The binder covers a largely hydrophobic surface of aspartate racemase from Escherichia coli, formed by two strands and the helices beside them. It is a 63-residue minibinder that runs its own strand between the target's two and lays two helices alongside.

The target sequence is: MRDYMHKLEDAGAECIVIPCNTAHYWFKELKDACHIDILSIVETTINEVRACGKTRIGLLATNATLYMGLYQKGIESLGFTCVSPDADGQKKVMESIYSLKAGNIAHAQKLMNEQAEILFSRGAEILVLGCTEIPVILAQAVKEQTSRYIDSTASLVRAGIKWYENRVGKHYLLTPIII

The starting binder sequence is: NDEYFFLLVIRRRKKKISPKRFKKLLEESLDFLARLAESDGDLTYEEAQKEIEEFNKKWDEEN

Predicted starting complex, target first:
Amino acid sequence: MRDYMHKLEDAGAECIVIPCNTAHYWFKELKDACHIDILSIVETTINEVRACGKTRIGLLATNATLYMGLYQKGIESLGFTCVSPDADGQKKVMESIYSLKAGNIAHAQKLMNEQAEILFSRGAEILVLGCTEIPVILAQAVKEQTSRYIDSTASLVRAGIKWYENRVGKHYLLTPIII
Amino acid sequence: NDEYFFLLVIRRRKKKISPKRFKKLLEESLDFLARLAESDGDLTYEEAQKEIEEFNKKWDEEN
């Protein structure tokens, strides 16, 4: 890990973006290995949760993301309450995502909107949308009441733009890599 | 374990890029990586690397 980060620094890397929830596992190791700025999808989303003015935060995400516990721990570390689906509800969240991928958009929308409403009825004041399919499924609801949702990918984009705005006049190349 | 992860590296280059262009490139790169990470078929490391190389070639040709 450390040798890779030094090579990136030598090649002119000024920012590393961690775009996947599970890749956030490496966040501390990456940060400790170099002086490159790091933008994590999890960290940037939690920063927006901190600033949102609400303290009961709903979470819609995949099974894998929930298993890692990164958003839950981040929300709770702020002193806030994380409201997530129960086991049966989480099965419907996953079914909604798979339905979208299979082209059954109406079914996907029905299931995800139902789970979102259940979280709101349980006292969630704002929902974190923790995977890329969920904002697509909920697009109409988000359009109608934008302030009730935090799209984690949109949070990362906003953080990236803010990072770039502090460096206006410099030239950058964005390169996806695999490690 | 030999798991792999995707990162997006932002590095200096010679040619200027507008803030609007930077936003577009960022959004396209994140969308690509999200789709690649969502592949339910088990991509091997080599298959994932090949997808990234193809994306990066198209990226370089646009500039």

All structures and outcomes here are computed by a structure prediction model, and real binding may differ. Each round alters the working design, the best so far.

The first round makes p.Phe6Ile in the binder's strand and is predicted to impair binding. Both side chains rest against the target's Ile178, so the contacts offer little explanation, although the broader aromatic ring may cover that residue better. Phe6 stays.

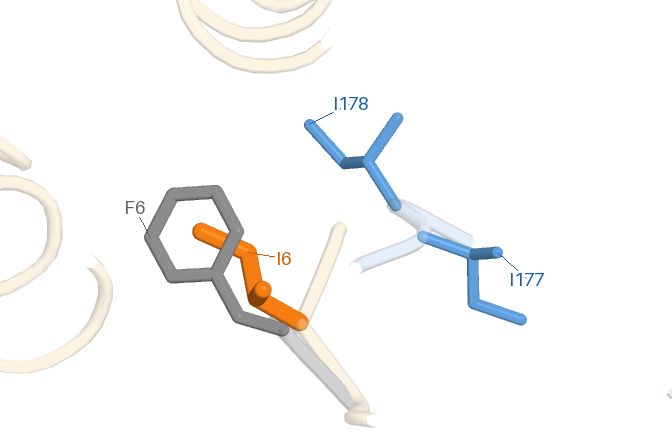
The change p.Phe6Ile beside the target's Ile177 and Ile178, with the old side chain gray, the new one orange and target residues blue. Each close-up shows one of several predicted models, with close polar atoms joined by dashes; the text goes by what most predictions agree on, which may be fewer bonds.

In the binder's first helix, p.Leu25His gives a predicted gain. Leucine only grazes the target's Leu174, whereas histidine lies against it, and the binder's Ile10 now reaches it too. Fuller burial of Leu174 plausibly outweighs a lost backbone hydrogen bond to the target's His171. His25 enters the working design.

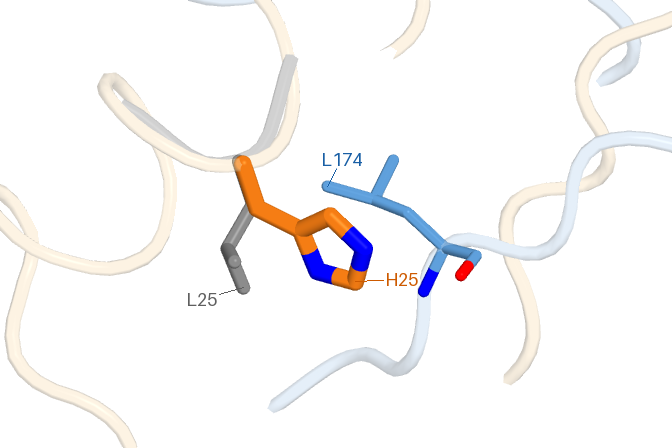
The change p.Leu25His with the target's Leu174.

The next round, p.Leu26Phe/p.Leu30Tyr/p.Ala34Tyr, ranks far worse. These three aromatics on the first helix find new partners: Tyr30 hydrogen bonds to the backbone of the target's Pro19, and Tyr34 to its Glu133. However, the binder's Glu38 loses its hydrogen bond to the target's Thr132. The rings may crowd the helix face, but none can be blamed individually, and all are dropped.

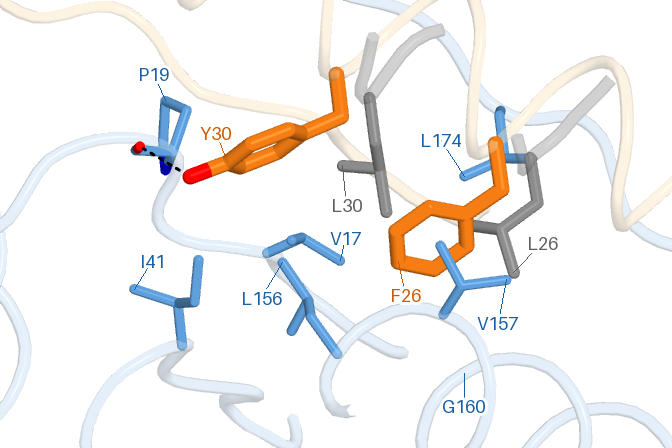
The changes p.Leu26Phe/p.Leu30Tyr among the target's Val17, Pro19, Leu156, Val157 and Leu174.

With p.Ala34Gln alone, the score is essentially unchanged. Alanine scarcely reaches the target's Thr132; glutamine packs there and hydrogen bonds to the target's Thr153 and Pro19 backbone. Meanwhile, the binder's Leu30 leaves the target's Val17 and Val157, perhaps offsetting those bonds. Alanine is retained.

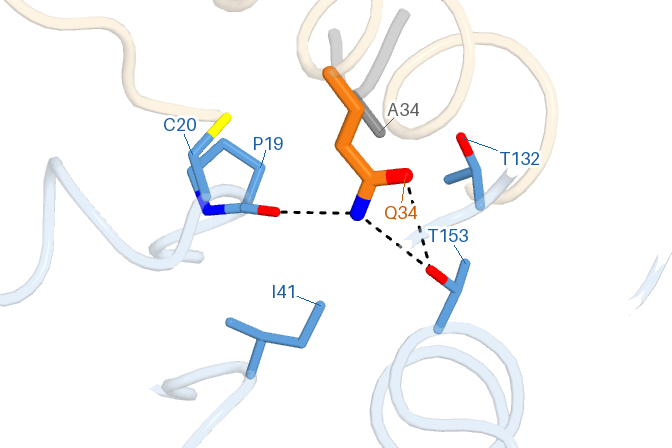
The change p.Ala34Gln near the target's Pro19, Thr132 and Thr153.

At the end of the binder's strand, p.Arg12Pro is superior by the score. Arginine places a positive charge near the target's Lys170, while proline rests on the target's Glu14 and Tyr172. Relief of that repulsion may more than repay the lost backbone hydrogen bond to the target's Gly12. Pro12 is carried forward.

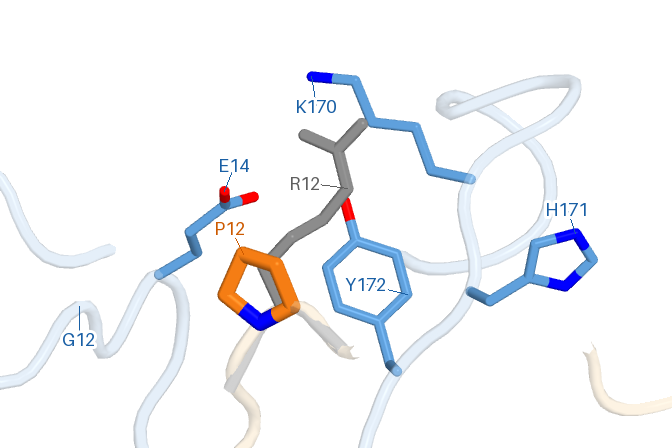
The change p.Arg12Pro near the target's Gly12, Glu14, Lys170 and Tyr172.

The strand change p.Leu7Asp brings a large predicted loss. Leucine sits among the target's Ile16, Ile177 and Ile179. Aspartate keeps the backbone pairing and hydrogen bonds to the target's Tyr4, but loses Ile179. One hydrogen bond probably cannot pay for stripping water from a charge in such nonpolar surroundings. Leu7 stays.

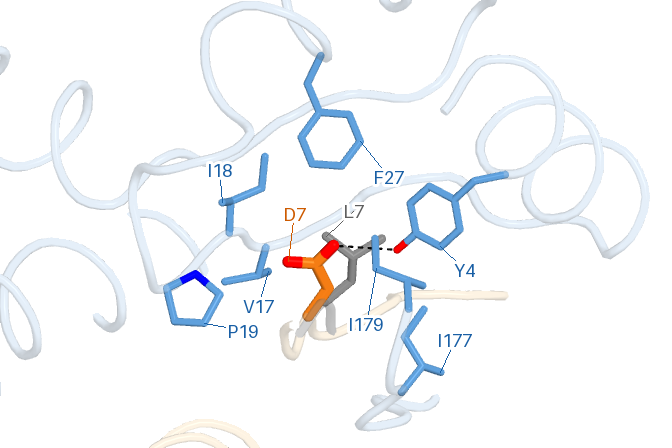
The change p.Leu7Asp near the target's Tyr4, Ile177 and Ile179.

With p.Phe5Ala/p.Leu7Lys/p.Asp40Glu, the design is expected to be a much weaker binder. Ala5 gives up phenylalanine's contacts with the target's Met1, Ala23 and Ile179. Lys7 pairs its backbone with the target's Ile179 instead of Ile177, and the binder shifts position. Glu40, in a loop, has no lasting contact. Lost hydrophobic anchoring of the strand is a likely cause, though the effects cannot be separated. The set is discarded.

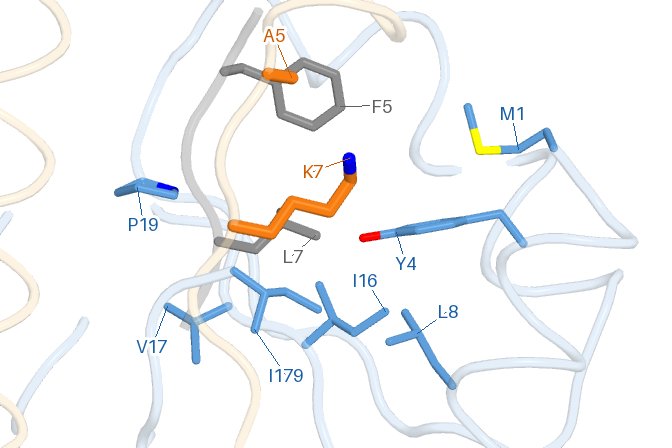
The changes p.Phe5Ala/p.Leu7Lys near the target's Met1, Tyr4, Ile16 and Ile179.

Back on the first helix, p.Leu33Asn is inferior by the score. Leucine spans the target's Pro19 and Pro176, whereas asparagine merely brushes Pro19. A small polar amide seems a poor match for two nonpolar rings, so leucine is kept.

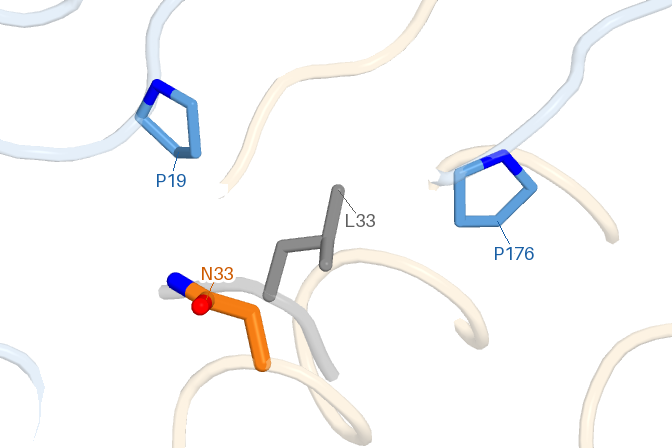
The change p.Leu33Asn with the target's Pro19 and Pro176.

In the loop after the binder's strand, p.Lys16Leu is predicted to impair binding severely. Either residue packs against the target's His171, although the binder's neighbouring Ile17 stops doing so. The contacts do not account for a loss this large. Lys16 remains.

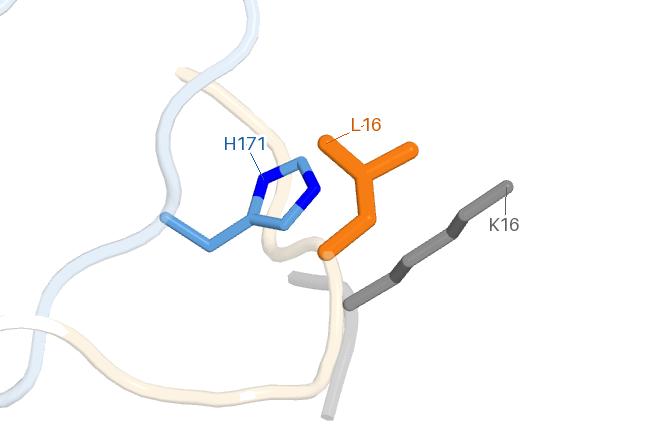
The change p.Lys16Leu beside the target's His171.

The combination p.Arg13Met/p.Ile17Gln/p.Ala34Gln ranks better. In the same loop, Met13 preserves arginine's contacts with the target's His171, Tyr172 and Leu173 without the charge. Gln17 adds packing on the target's Tyr164 and a hydrogen bond to its Tyr172 backbone. Gln34 hydrogen bonds to the target's Pro19 backbone, Thr132 and Thr153. Since Gln34 alone was neutral earlier, the loop changes may matter more, but neither is isolated. All three join the working design.

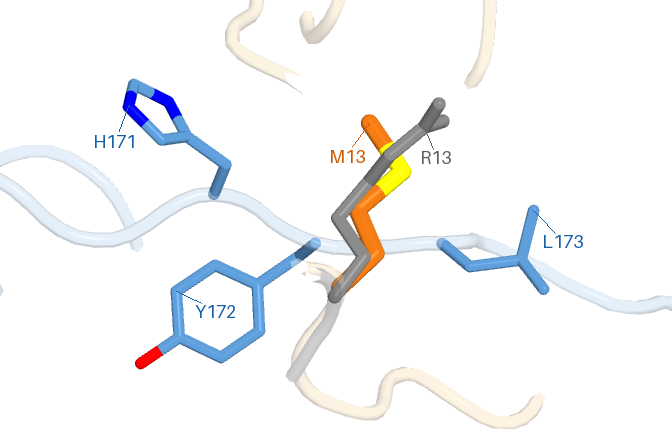
The change p.Arg13Met against the target's His171, Tyr172 and Leu173.

At the start of the first helix, p.Pro19Arg leaves predicted binding about level. It exchanges packing on the target's Tyr164 for a salt bridge with its Glu165, apparently an even trade. The binder keeps its proline.

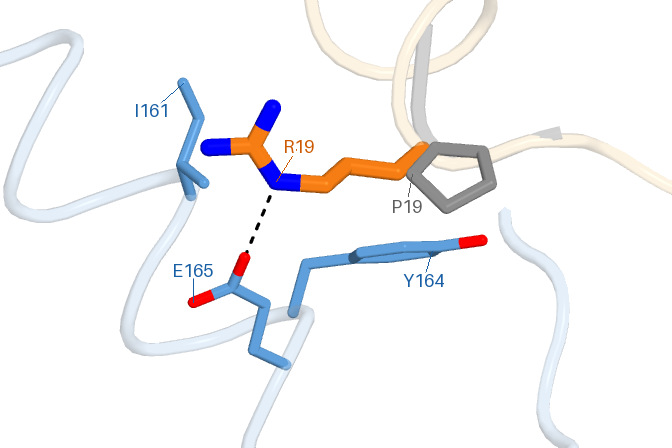
The change p.Pro19Arg near the target's Ile161, Tyr164 and Glu165.

The design with p.Pro12Gln ranks about the same. Glutamine maintains contact with the target's Tyr172 and touches Lys170 in place of Glu14. This suggests that the earlier gain came from removing arginine rather than from proline's rigidity. Pro12 stays.

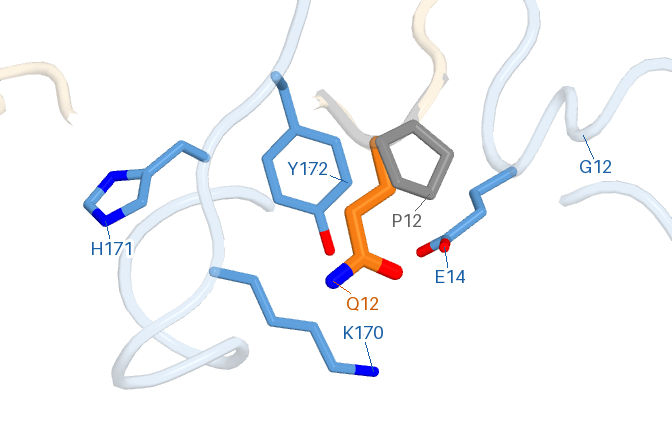
The change p.Pro12Gln near the target's Glu14, Lys170 and Tyr172.

A round combining p.Gln17Arg/p.Phe22Leu/p.Glu27Asp produces a large predicted loss. Arg17 holds none of glutamine's contacts. On the first helix, Leu22 no longer reaches the target's Tyr172, and the shorter Asp27 hardly meets its Val157. Each retreats from the target, so any could contribute, and none is kept.

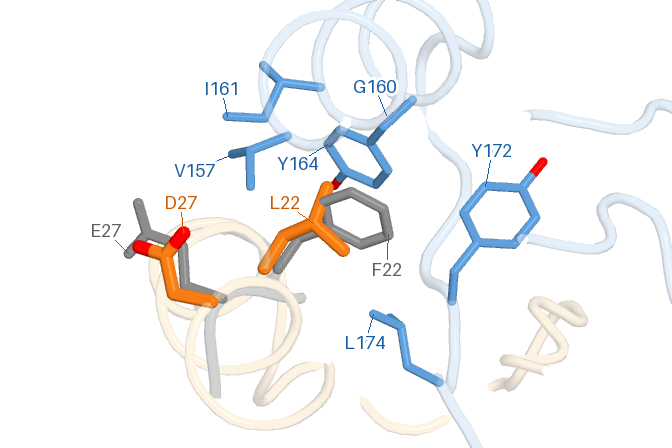
The changes p.Phe22Leu/p.Glu27Asp near the target's Val157, Tyr164, Tyr172 and Leu174.

The loop change p.Lys15Phe makes no clear difference to the score. Both residues only skim the target's His171, leaving the ring little to bury. Lysine is retained.

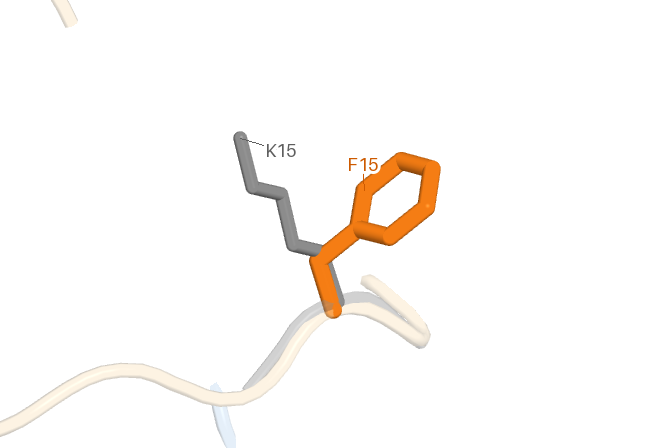
The change p.Lys15Phe, with no target residue close enough to be drawn.

On the binder's second helix, p.Tyr45Phe is neutral by the score. The ring still lies on the target's Ile178 and now also touches Ile179, so the hydroxyl appears dispensable. The working design keeps tyrosine.

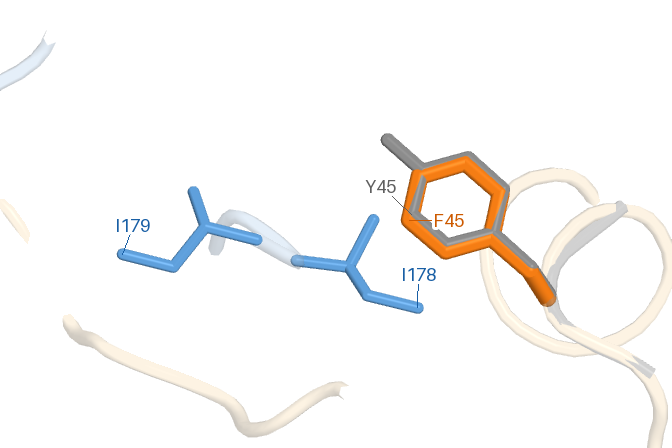
The change p.Tyr45Phe with the target's Ile178 and Ile179.

In the middle of the strand, p.Leu8Tyr ranks far worse. Leucine fits among the target's Val17, Leu174, Thr175 and Pro176. Tyrosine keeps the backbone bond to Val17 but loses Leu174 and Thr175, suggesting a site too confined for its ring. Leu8 remains in the binder.

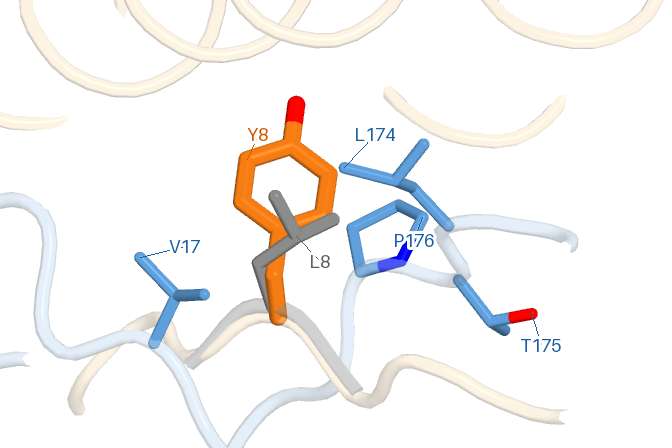
The change p.Leu8Tyr among the target's Val17, Leu174, Thr175 and Pro176.

Together, p.Glu27Leu/p.Tyr45Phe/p.Asn56Ile are predicted to improve binding. Leu27 replaces a charged side chain against the target's Val157, and Phe45 again touches its Ile178 and Ile179. On the second helix, Ile56 packs on the target's Pro176, which asparagine barely met. Phe45 alone was neutral, so the nonpolar matches at 27 and 56 are the likelier sources, though their shares are unknown. All three are adopted.

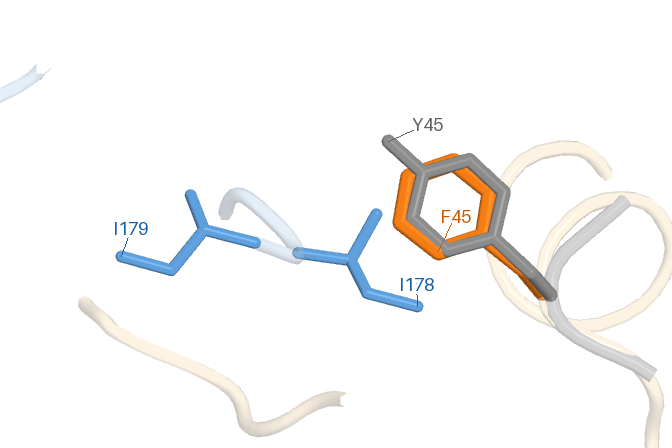
The change p.Tyr45Phe, made here in combination, with the target's Ile178 and Ile179.

The best design overall carries p.Arg12Pro/p.Arg13Met/p.Ile17Gln/p.Leu25His/p.Glu27Leu/p.Ala34Gln/p.Tyr45Phe/p.Asn56Ile. It ranks far better than the start, and its interface is predicted with confidence.

Its sequence is: NDEYFFLLVIRPMKKKQSPKRFKKHLLESLDFLQRLAESDGDLTFEEAQKEIEEFIKKWDEEN

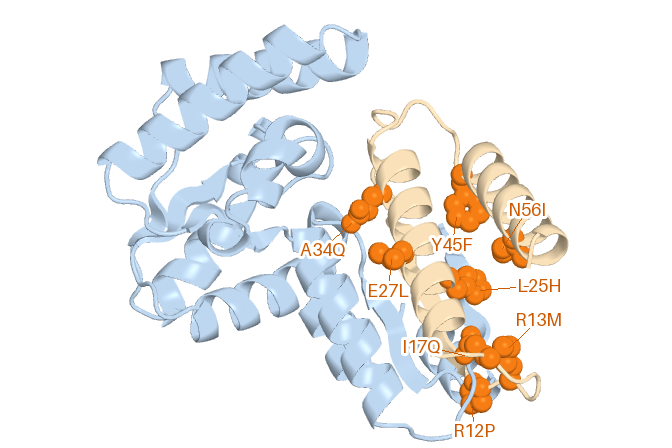
The final complex, with the target pale blue, the binder pale orange and side chains that differ from the start as orange spheres.

For this target, the predictions favor a binder strand whose backbone pairs on both sides, with the target's Glu14 to Val17 and His171 to Ile179. The strand's preferred side chains are hydrophobic and well fitted: phenylalanine at 5 and 6, leucine at 7 and 8, and the untested Val9 and Ile10. An uncharged residue suits binder position 12, and the best loop has Met13, Lys16 and Gln17.

On the binder's helices, the predictions favor His25 over the target's Leu174, Leu33 between its Pro19 and Pro176, and either tyrosine or phenylalanine at 45. Phe22, Leu26, Leu27, Leu30 and Ile56 complete the nonpolar cover, though their support comes only from combined changes. They disfavor charge at binder position 7, tyrosine at 8, leucine at 16, a small polar residue at 33 and several bulky rings added together to the first helix. Extra hydrogen bonds or salt bridges bring no predicted gain here when hydrophobic packing is given up in exchange.